The target is a MIP18 family-like domain-containing protein from Akkermansiaceae.

Target sequence: MLNEVVVLEQEATGVQIPGGNAITLPEGSRIYITQMLGNSITAATDIGLVRISRDEADRLGITPKEEEPSTLPPDASLEDRIWDTLKAIYDPEIPVDIVNLGLVYGVEVITHENGKSHIHILMTLTAPGCGMGPHLMAEAETRALALDGVETVDVEFVWDPPWNQEMMTEEAKMTLGLI

Starting minibinder sequence: LHSYHLYMLIKQAGKLSDEAMEIAVKALKNYIKQEKGLDEVSSKEFEKELYKAAKEFGVSDKEYEEALKNIRKFL

Backbone model:
Amino acid sequence: MLNEVVVLEQEATGVQIPGGNAITLPEGSRIYITQMLGNSITAATDIGLVRISRDEADRLGITPKEEEPSTLPPDASLEDRIWDTLKAIYDPEIPVDIVNLGLVYGVEVITHENGKSHIHILMTLTAPGCGMGPHLMAEAETRALALDGVETVDVEFVWDPPWNQEMMTEEAKMTLGLI
Amino acid sequence: LHSYHLYMLIKQAGKLSDEAMEIAVKALKNYIKQEKGLDEVSSKEFEKELYKAAKEFGVSDKEYEEALKNIRKFL
């Protein structure tokens, strides 16, 4: 699959990178799969780079890599579980998860009277004004909401301090060949 | 780091089928067009962006020149 041309047997929907525009690829379109990370794939197409969701990829017979299991201990806090689930979210342009890329500035857990929690996530983007921002925000919301005990989620973009390459973990820098 | 897709093209040049290369180059021209707000991306502009990516990610001059030979077939 990866590094191979795929001919779509059905119409596919996705999102253009970097603009974030919804698009439709006709049946018979030839695409080249460049990345299969987290809950999506990235494909080169006649109209540009496109992010296709895991659900859409499964429907199309383009099976993305299975999500790696959590390594957290069973007694991990809700905050730890939020940070862990955010590691499944990959930047659409850089093959690094948003936690190791340094895009998540903070996580706050606020427990309500009913024992359920509100999650506040502070995050940024590698470039302000990136059209993929809303899609990353939605993915963070969805993944956080899926955790037991979470009632509501608020994801806030912050631009101060601006992101820079030093915010990446050492492991991410090594993966990208920057060190 | 927005150059990462271009860097990957450099690394994959010579390893991909002609069909994959054609699609990849076309996709990345459109990606650059959108990112820069341009109506068109010339072959010269595309090569400038490739060179920037090569320098950003520490690609040797030798590896870059070999990759560029393969990429130019599709420009």
């Amino acid at each position: 699959m990866l590094n191979e041309v795929v001919v779509l047997e059905q119409e596919a929907t996705g999102v253009q990178i970097p603009g974030g525009n919804a698009i439709t690829l006709p049946e018979g379109s030839r695409i080249y799969i460049t990345q299969m990370l987290g809950n999506s794939i990235t494909a080169a197409t006649d109209i540009g780079l496109v992010r296709i969701s895991r659900d859409e990829a499964d429907r199309l017979g383009i099976t993305p890599k299975e999500e790696e299991p959590s390594t957290l201990p069973p007694d991990a806090s809700l905050e730890d579980r939020i940070w862990d689930t955010l590691k499944a979210i990959y930047d659409p342009e850089i093959p690094v998860d948003i936690v190791n890329l340094g895009l998540v500035y903070g996580v706050e857990v606020i427990t309500h009277e009913n024992g359920k929690s509100h999650i506040h996530i502070l995050m940024t983007l590698t470039a302000p004004g990136c059209g993929m921002g809303p899609h990353l925000m939605a993915e963070a919301e969805t993944r956080a909401l899926a955790l037991d005990g979470v009632e509501t989620v608020d994801v806030e973009f912050v631009w101060d301090p601006p992101w820079n390459q030093e915010m990446m973990t050492e492991e991410a820098k090594m993966t990208l060949g920057l060190i | 780091l927005h150059s990462y897709h271009l860097y990957m093209l450099i690394k994959q040049a010579g390893k991909l089928s002609d069909e994959a290369m054609e699609i990849a180059v076309k996709a990345l021209k459109n990606y650059i067009k959108q990112e820069k707000g341009l109506d068109e991306v010339s072959s010269k502009e595309f090569e400038k962006e490739l060179y920037k990516a090569a320098k950003e990610f520490g690609v040797s001059d030798k590896e870059y020149e070999e990759a560029l030979k393969n990429i130019r077939k599709f420009l």

All structures and binding outcomes here are computed predictions, not measurements.

## Variant 1: E19L

Q: Binder E19, in helix 2, lies against target V5 and forms a salt bridge with target R30. Would the E19L variant be predicted to lose grip on the target?

A: Yes, its predicted grip loosens sharply, and the starting design remains the incumbent, the best so far. No reliable bound arrangement emerges. Leucine cannot pair with arginine's charge, so the missing salt bridge is a likely cause.

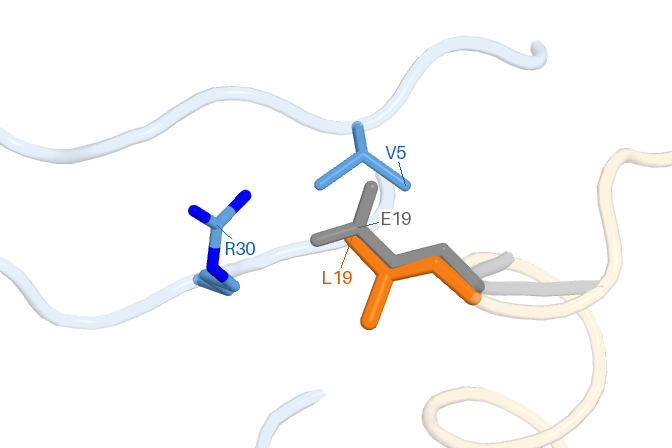
E19L is laid onto the earlier pose near target V5 and R30, with the old side chain gray, the new one orange and target residues blue. These views use one predicted model apiece and draw its polar contacts as dashes; the description keeps to bonds found in a majority of the models.

## Variant 2: A27F

Q: Binder A27, in helix 2, nestles against target A44 and G48. True or false: relative to the incumbent, A27F is predicted to favor binding.

A: False; it strongly disfavors predicted binding and is dropped. The binder cannot be placed with confidence. Target alanine and glycine allow a close approach, probably leaving no room for a phenyl ring.

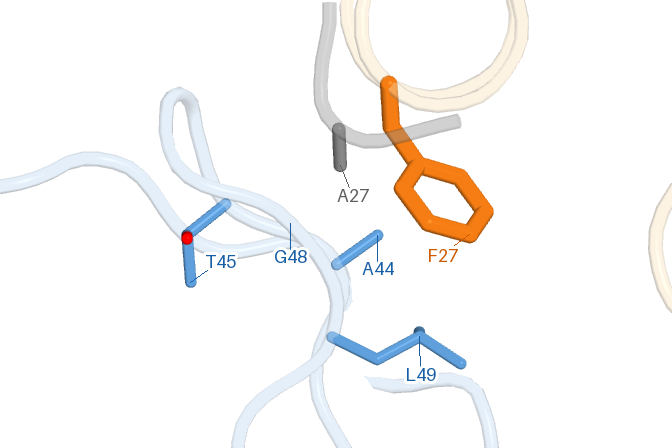
A27F is shown with target A44, T45, G48 and L49.

## Variant 3: L1T

Q: Binder L1, in the opening loop, touches target I94, W163, Q165, M168 and L176. Is predicted binding lost with L1T?

A: No, it is about preserved, and the incumbent stays. T1 only grazes target E93, while binder H5 gains a hydrogen bond to that residue. Either the terminal leucine's packing contributes little, or the new bond offsets its loss.

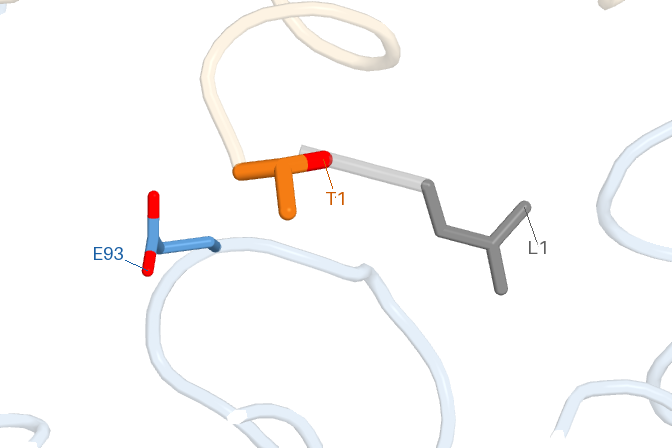
L1T appears near target E93, with the old binder laid onto the new pose.

## Variant 4: Y31F

Q: Binder Y31, in helix 2, contacts target I17, P18, L49 and E93, hydrogen bonding to the last. Would Y31F loosen the modelled grip?

A: No, the modelled grip stays about the same, and Y31 is retained. Phenylalanine meets the same residues without the hydrogen bond, suggesting that the hydroxyl is dispensable.

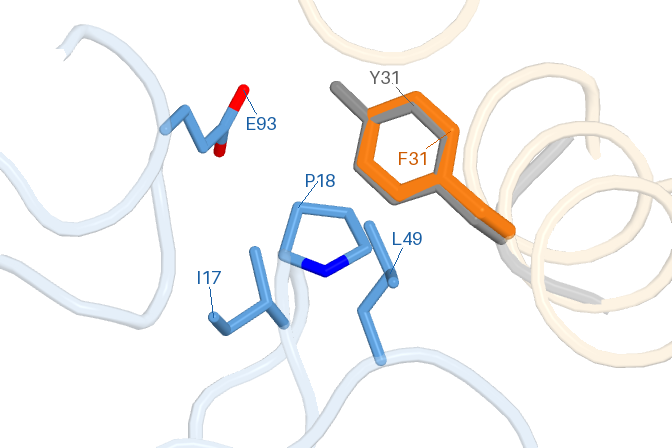
Y31F is shown among target I17, P18, L49 and E93.

## Variant 5: I23D

Q: Binder I23, in helix 2, rests on target V5, R30, Y32, A44 and T45. True or false: I23D is expected to bind better than the incumbent.

A: False; expected binding is far weaker, so I23 stays. The variant has no dependable bound structure. Aspartate probably removes hydrophobic packing and puts a charge where shedding water is costly, even with target R30 nearby.

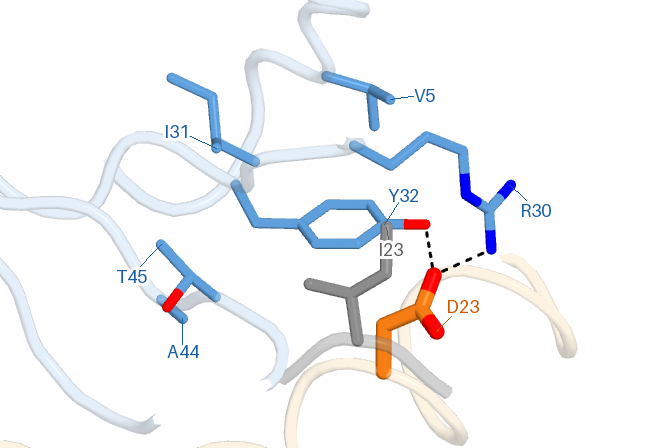
I23D is shown with target V5, R30, I31, Y32, A44 and T45.

## Variant 6: A27K

Q: A27K puts lysine where the binder's helix 2 alanine meets target A44 and G48. Is predicted binding lost?

A: Yes, predicted binding declines steeply, and the incumbent stands. No trustworthy complex is obtained. Lysine is flexible, but it is probably too long for this close approach, and its charge would be hard to bury.

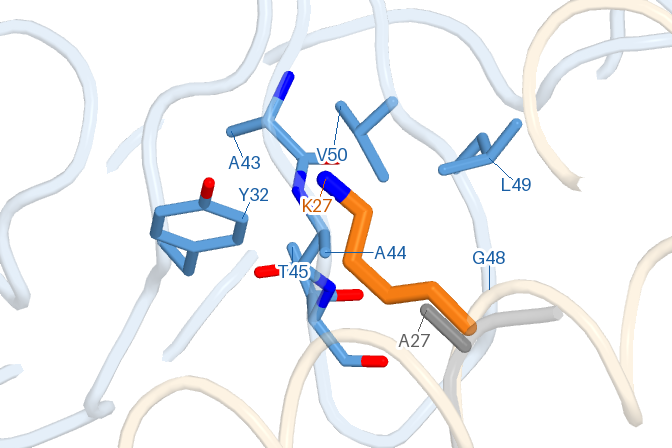
A27K is laid onto the earlier pose, with target residues including Y32, A44, G48 and L49.

## Variant 7: Y4L

Q: Binder Y4, in helix 1, leans on target P95 and L176. If the Y4L variant were made, would it be expected to lose grip?

A: Yes, its expected grip loosens, so Y4 is kept. Leucine touches target I94 instead, and binder L1 loses contact with target Q165 and M168. Aromatic rings often sit well on proline, and tyrosine's reach may help seat this end of the binder.

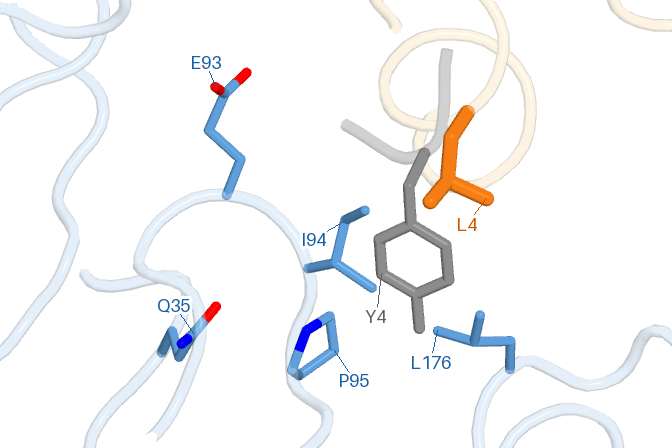
Y4L appears with target Q35, E93, I94, P95 and L176.

## Variant 8: Q34E

Q: Binder Q34, in helix 2, touches target P18. True or false: compared with the incumbent, Q34E favors predicted binding.

A: False; predicted binding is essentially unaffected, and the replacement is not adopted. Glutamate also touches target P18. Its shape resembles glutamine's, and the added negative charge appears to be tolerated.

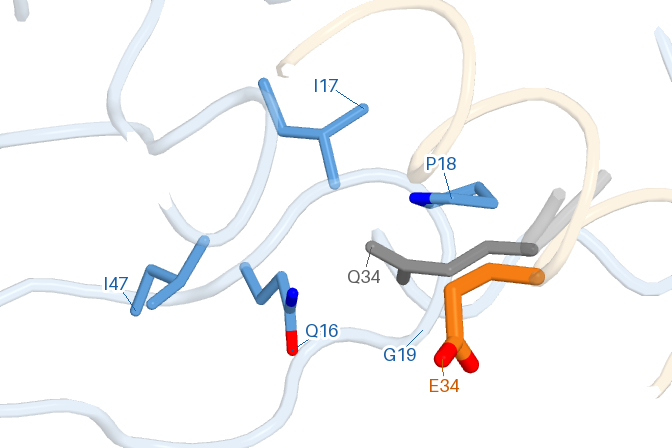
Q34E is shown beside target Q16, I17, P18, G19 and I47.

## Variant 9: K26E

Q: Binder K26, in helix 2, lies against target D46 and forms a salt bridge with it. Is computed binding lost with K26E?

A: No, computed binding holds about level, leaving the incumbent in place. Glutamate still contacts target D46, but the bridge is gone. Since even charge reversal is tolerated, this pair probably adds little, perhaps because water screens it.

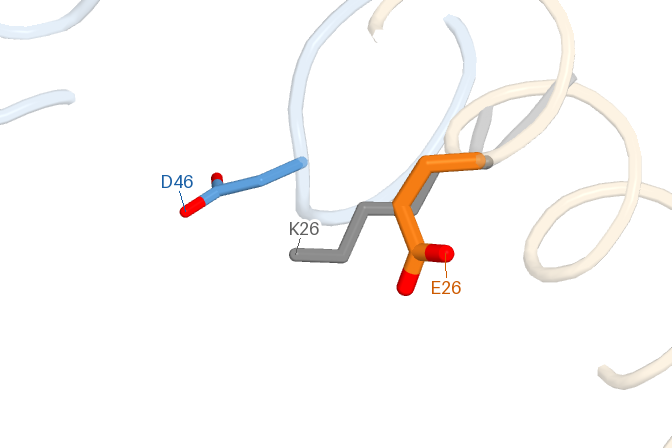
K26E is shown next to target D46.

## Variant 10: A27Q

Q: A27Q replaces the binder's helix 2 methyl group facing target A44 and G48 with a neutral, polar side chain. Would the predicted grip loosen?

A: Yes, the predicted grip loosens greatly, and alanine stays. The binder finds no convincing placement. Glutamine has neither a charge nor a ring, which points to size as the problem it shares with lysine and phenylalanine.

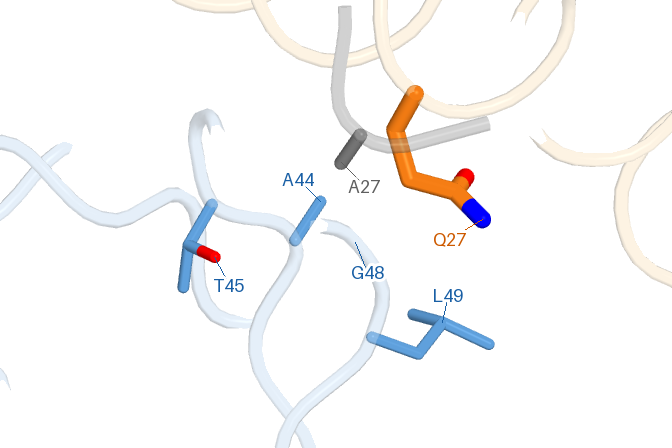
A27Q appears with target A44, T45, G48 and L49.

## Variant 11: Q34K

Q: Q34K places lysine at the binder's helix 2 contact with target P18. True or false: it is predicted to bind better than the incumbent.

A: False; predicted binding weakens, and the variant is set aside. Lysine trades the contact with target P18 for a hydrogen bond to target Q16. Its length or positive charge may suit this site poorly, though the contacts alone do not explain the decline.

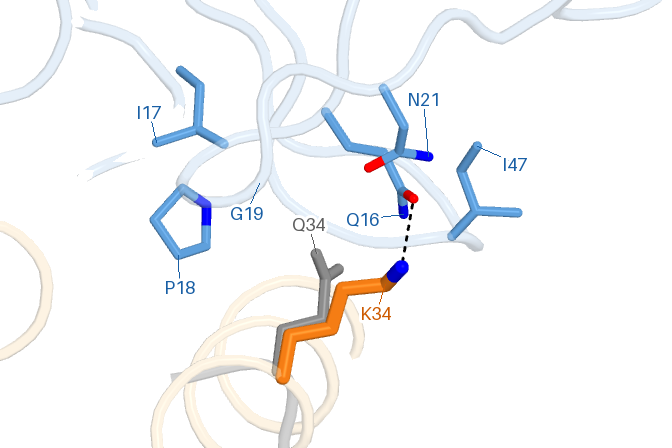
Q34K is shown with target Q16, I17, P18, G19, N21 and I47.

## Variant 12: A27H

Q: A27H brings histidine to the binder's helix 2 site against target A44 and G48. Is modelled binding lost?

A: Yes, modelled binding falls sharply, and the incumbent is unchanged. Again there is no reliable complex to inspect. Aromatic, charged and polar replacements all fare alike here, so crowding is the simplest inference.

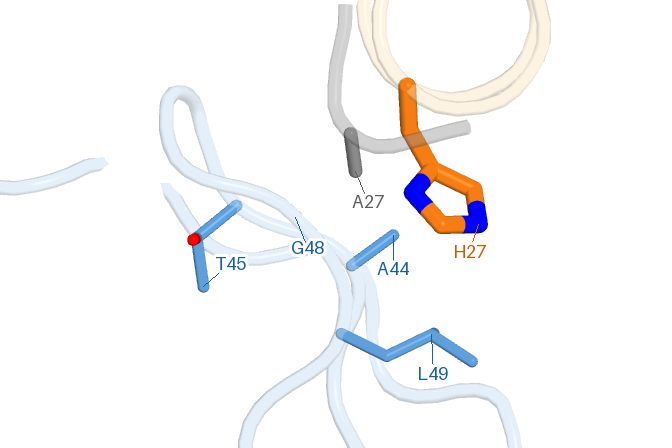
A27H is shown facing target A44, T45, G48 and L49.

## Variant 13: K44E

Q: Binder K44, in helix 3, makes no lasting contact with the target. Would the K44E variant be predicted to lose grip?

A: No, its predicted grip is much the same, and K44 remains. Glutamate makes no lasting contact either, so the position is probably too remote for its charge to matter.

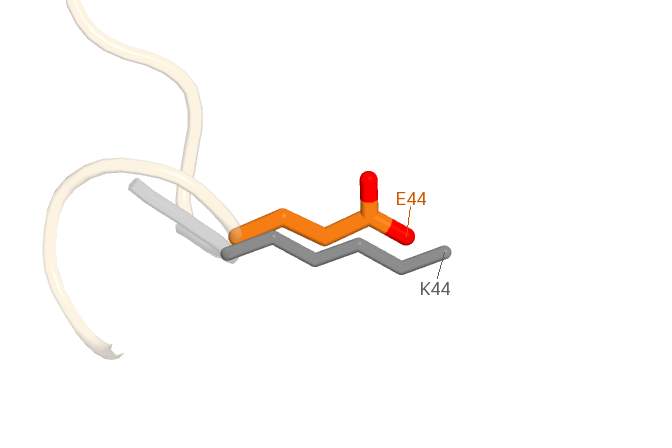
K44E is shown with no target residue close enough to draw.

## Variant 14: A20Q

Q: Binder A20, in helix 2, touches target Y32. True or false: relative to the incumbent, A20Q is expected to favor binding.

A: True. Predicted binding improves, and this variant becomes the incumbent. Glutamine keeps the contact with target Y32 and reaches the backbone of target N3 with a hydrogen bond, the likely source of the gain. Binder E35 also ceases to sit near the like charge of target E93, but that happens with L1T, Y4L and Q34K too, without improvement.

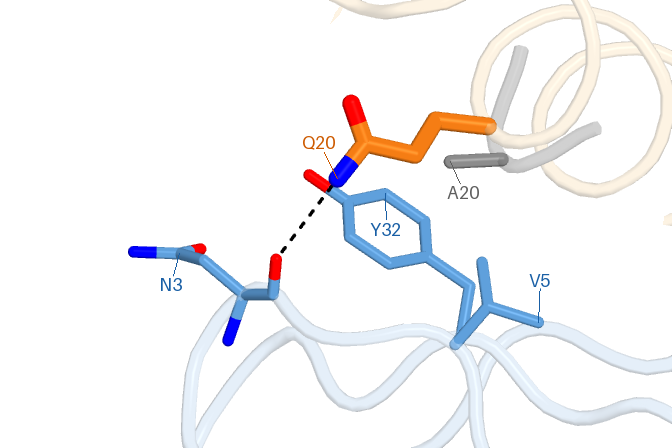
A20Q appears with target N3, V5 and Y32.

## Variant 15: Q34D

Q: In the incumbent carrying A20Q, binder Q34 in helix 2 still touches target P18. Is predicted binding lost with Q34D?

A: No, it is roughly preserved, and Q34 is kept. Aspartate exchanges the target P18 contact for a hydrogen bond to target Q16. Lysine makes the same exchange and fares worse, suggesting that its charge or length is responsible.

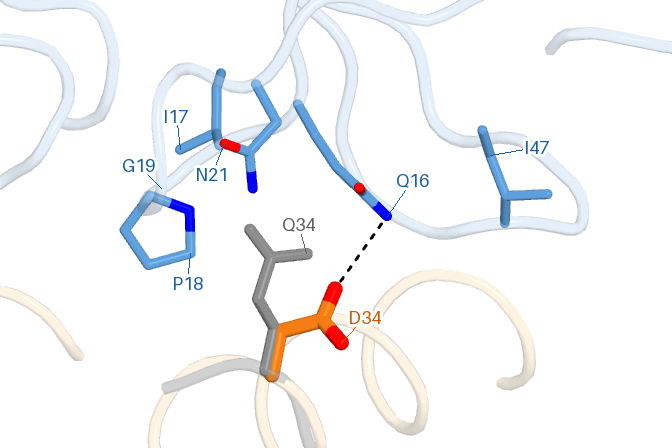
Q34D is shown near target Q16, I17, P18, G19, N21 and I47.

## Variant 16: A24F

Q: Binder A24, in helix 2, rests against target Y32. Would the A24F variant lose modelled grip on the target?

A: No, its modelled grip tightens, and A24F joins A20Q in the incumbent. The ring contacts both Y32 and T34 of the target. Binder H5 and M8 also gain contact with target T34, H5 adding a hydrogen bond. Phenylalanine probably fills spare room and helps helix 1 settle against this strand.

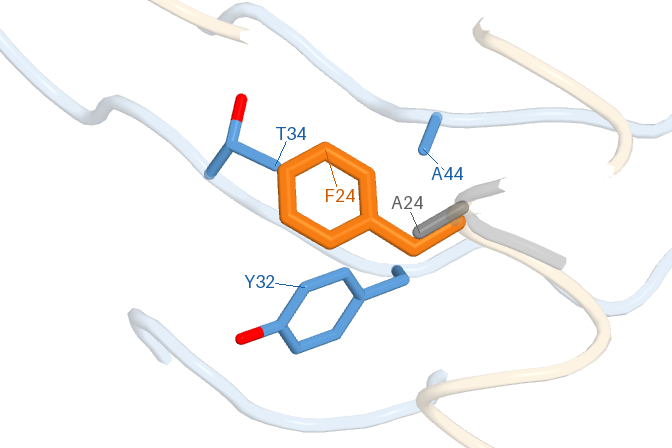
A24F is shown with target Y32, T34 and A44.

## Variant 17: E35I

Q: Binder E35, in helix 2, only brushes target P18 in the incumbent. True or false: E35I favors computed binding.

A: False; computed binding hardly changes, and the replacement is not carried forward. Isoleucine sits more fully against target P18, but extra hydrophobic contact at this spot seems to add little.

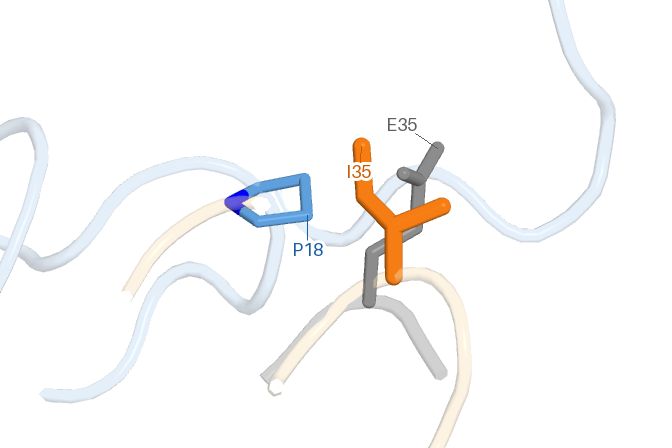
E35I appears beside target P18.

## Variant 18: Y31Q

Q: Binder Y31, in helix 2, lies among target I17, P18, L49 and E93, with a hydrogen bond to E93. Is predicted binding lost with Y31Q?

A: Yes, predicted binding declines, so the incumbent stands. Glutamine retains target L49 and the bond to target E93 but loses target I17 and P18, while binder E35 gains contact with P18. Together with the tolerated Y31F, this suggests that the ring's packing matters more than the hydrogen bond.

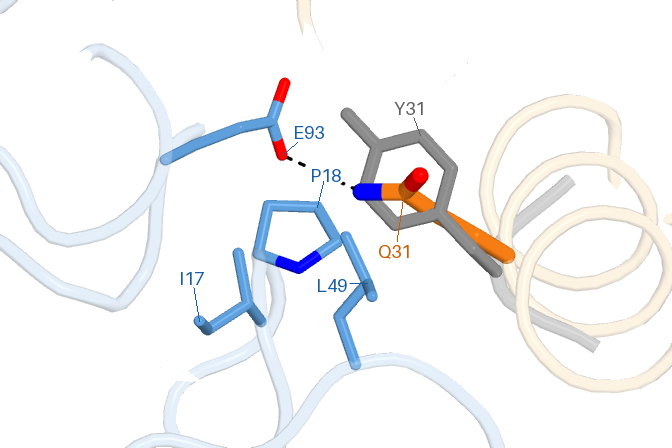
Y31Q is shown among target I17, P18, L49 and E93.

## The resulting design

The best design carries A20Q and A24F. Its predicted binding is far better than the starting design's, and its interface is modelled with confidence.

Final sequence: LHSYHLYMLIKQAGKLSDEQMEIFVKALKNYIKQEKGLDEVSSKEFEKELYKAAKEFGVSDKEYEEALKNIRKFL

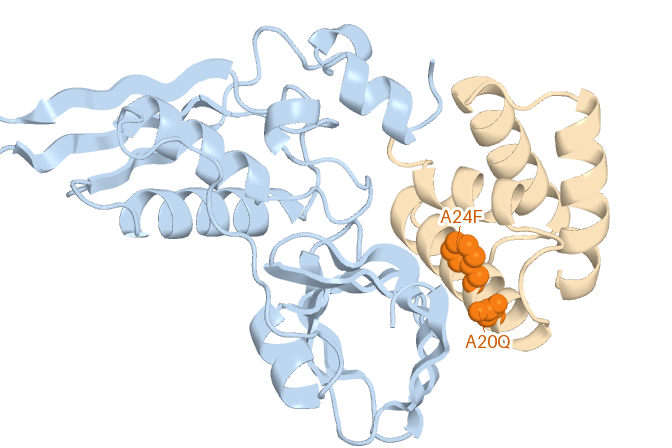
The whole final complex shows the target in pale blue and the binder in pale orange, with the A20Q and A24F side chains as orange spheres.

## What this target wants from a binder

The predictions favor a helix 2 whose side chains match the space along the target's strands and adjoining loops. Binder position 19 favors glutamate, paired with target R30, and position 23 a hydrophobic residue such as isoleucine. Position 20 benefits from a glutamine that reaches the backbone of target N3, and position 24 from a phenyl ring against target Y32 and T34. Position 27, just a turn away, is best left as alanine. Aromatic rings are also favored at binder position 31, against target I17 and P18, and at position 4 in helix 1, against target P95 and L176.

On the binder, the predictions argue most strongly against bulk at 27, aspartate at 23 and leucine at 19. They also disfavor giving up the rings at 4 and 31, or placing lysine at 34. Binder positions 1, 26, 35 and 44 each tolerate the replacement tried, and 34 accepts acidic side chains, but none of these changes improves predicted binding.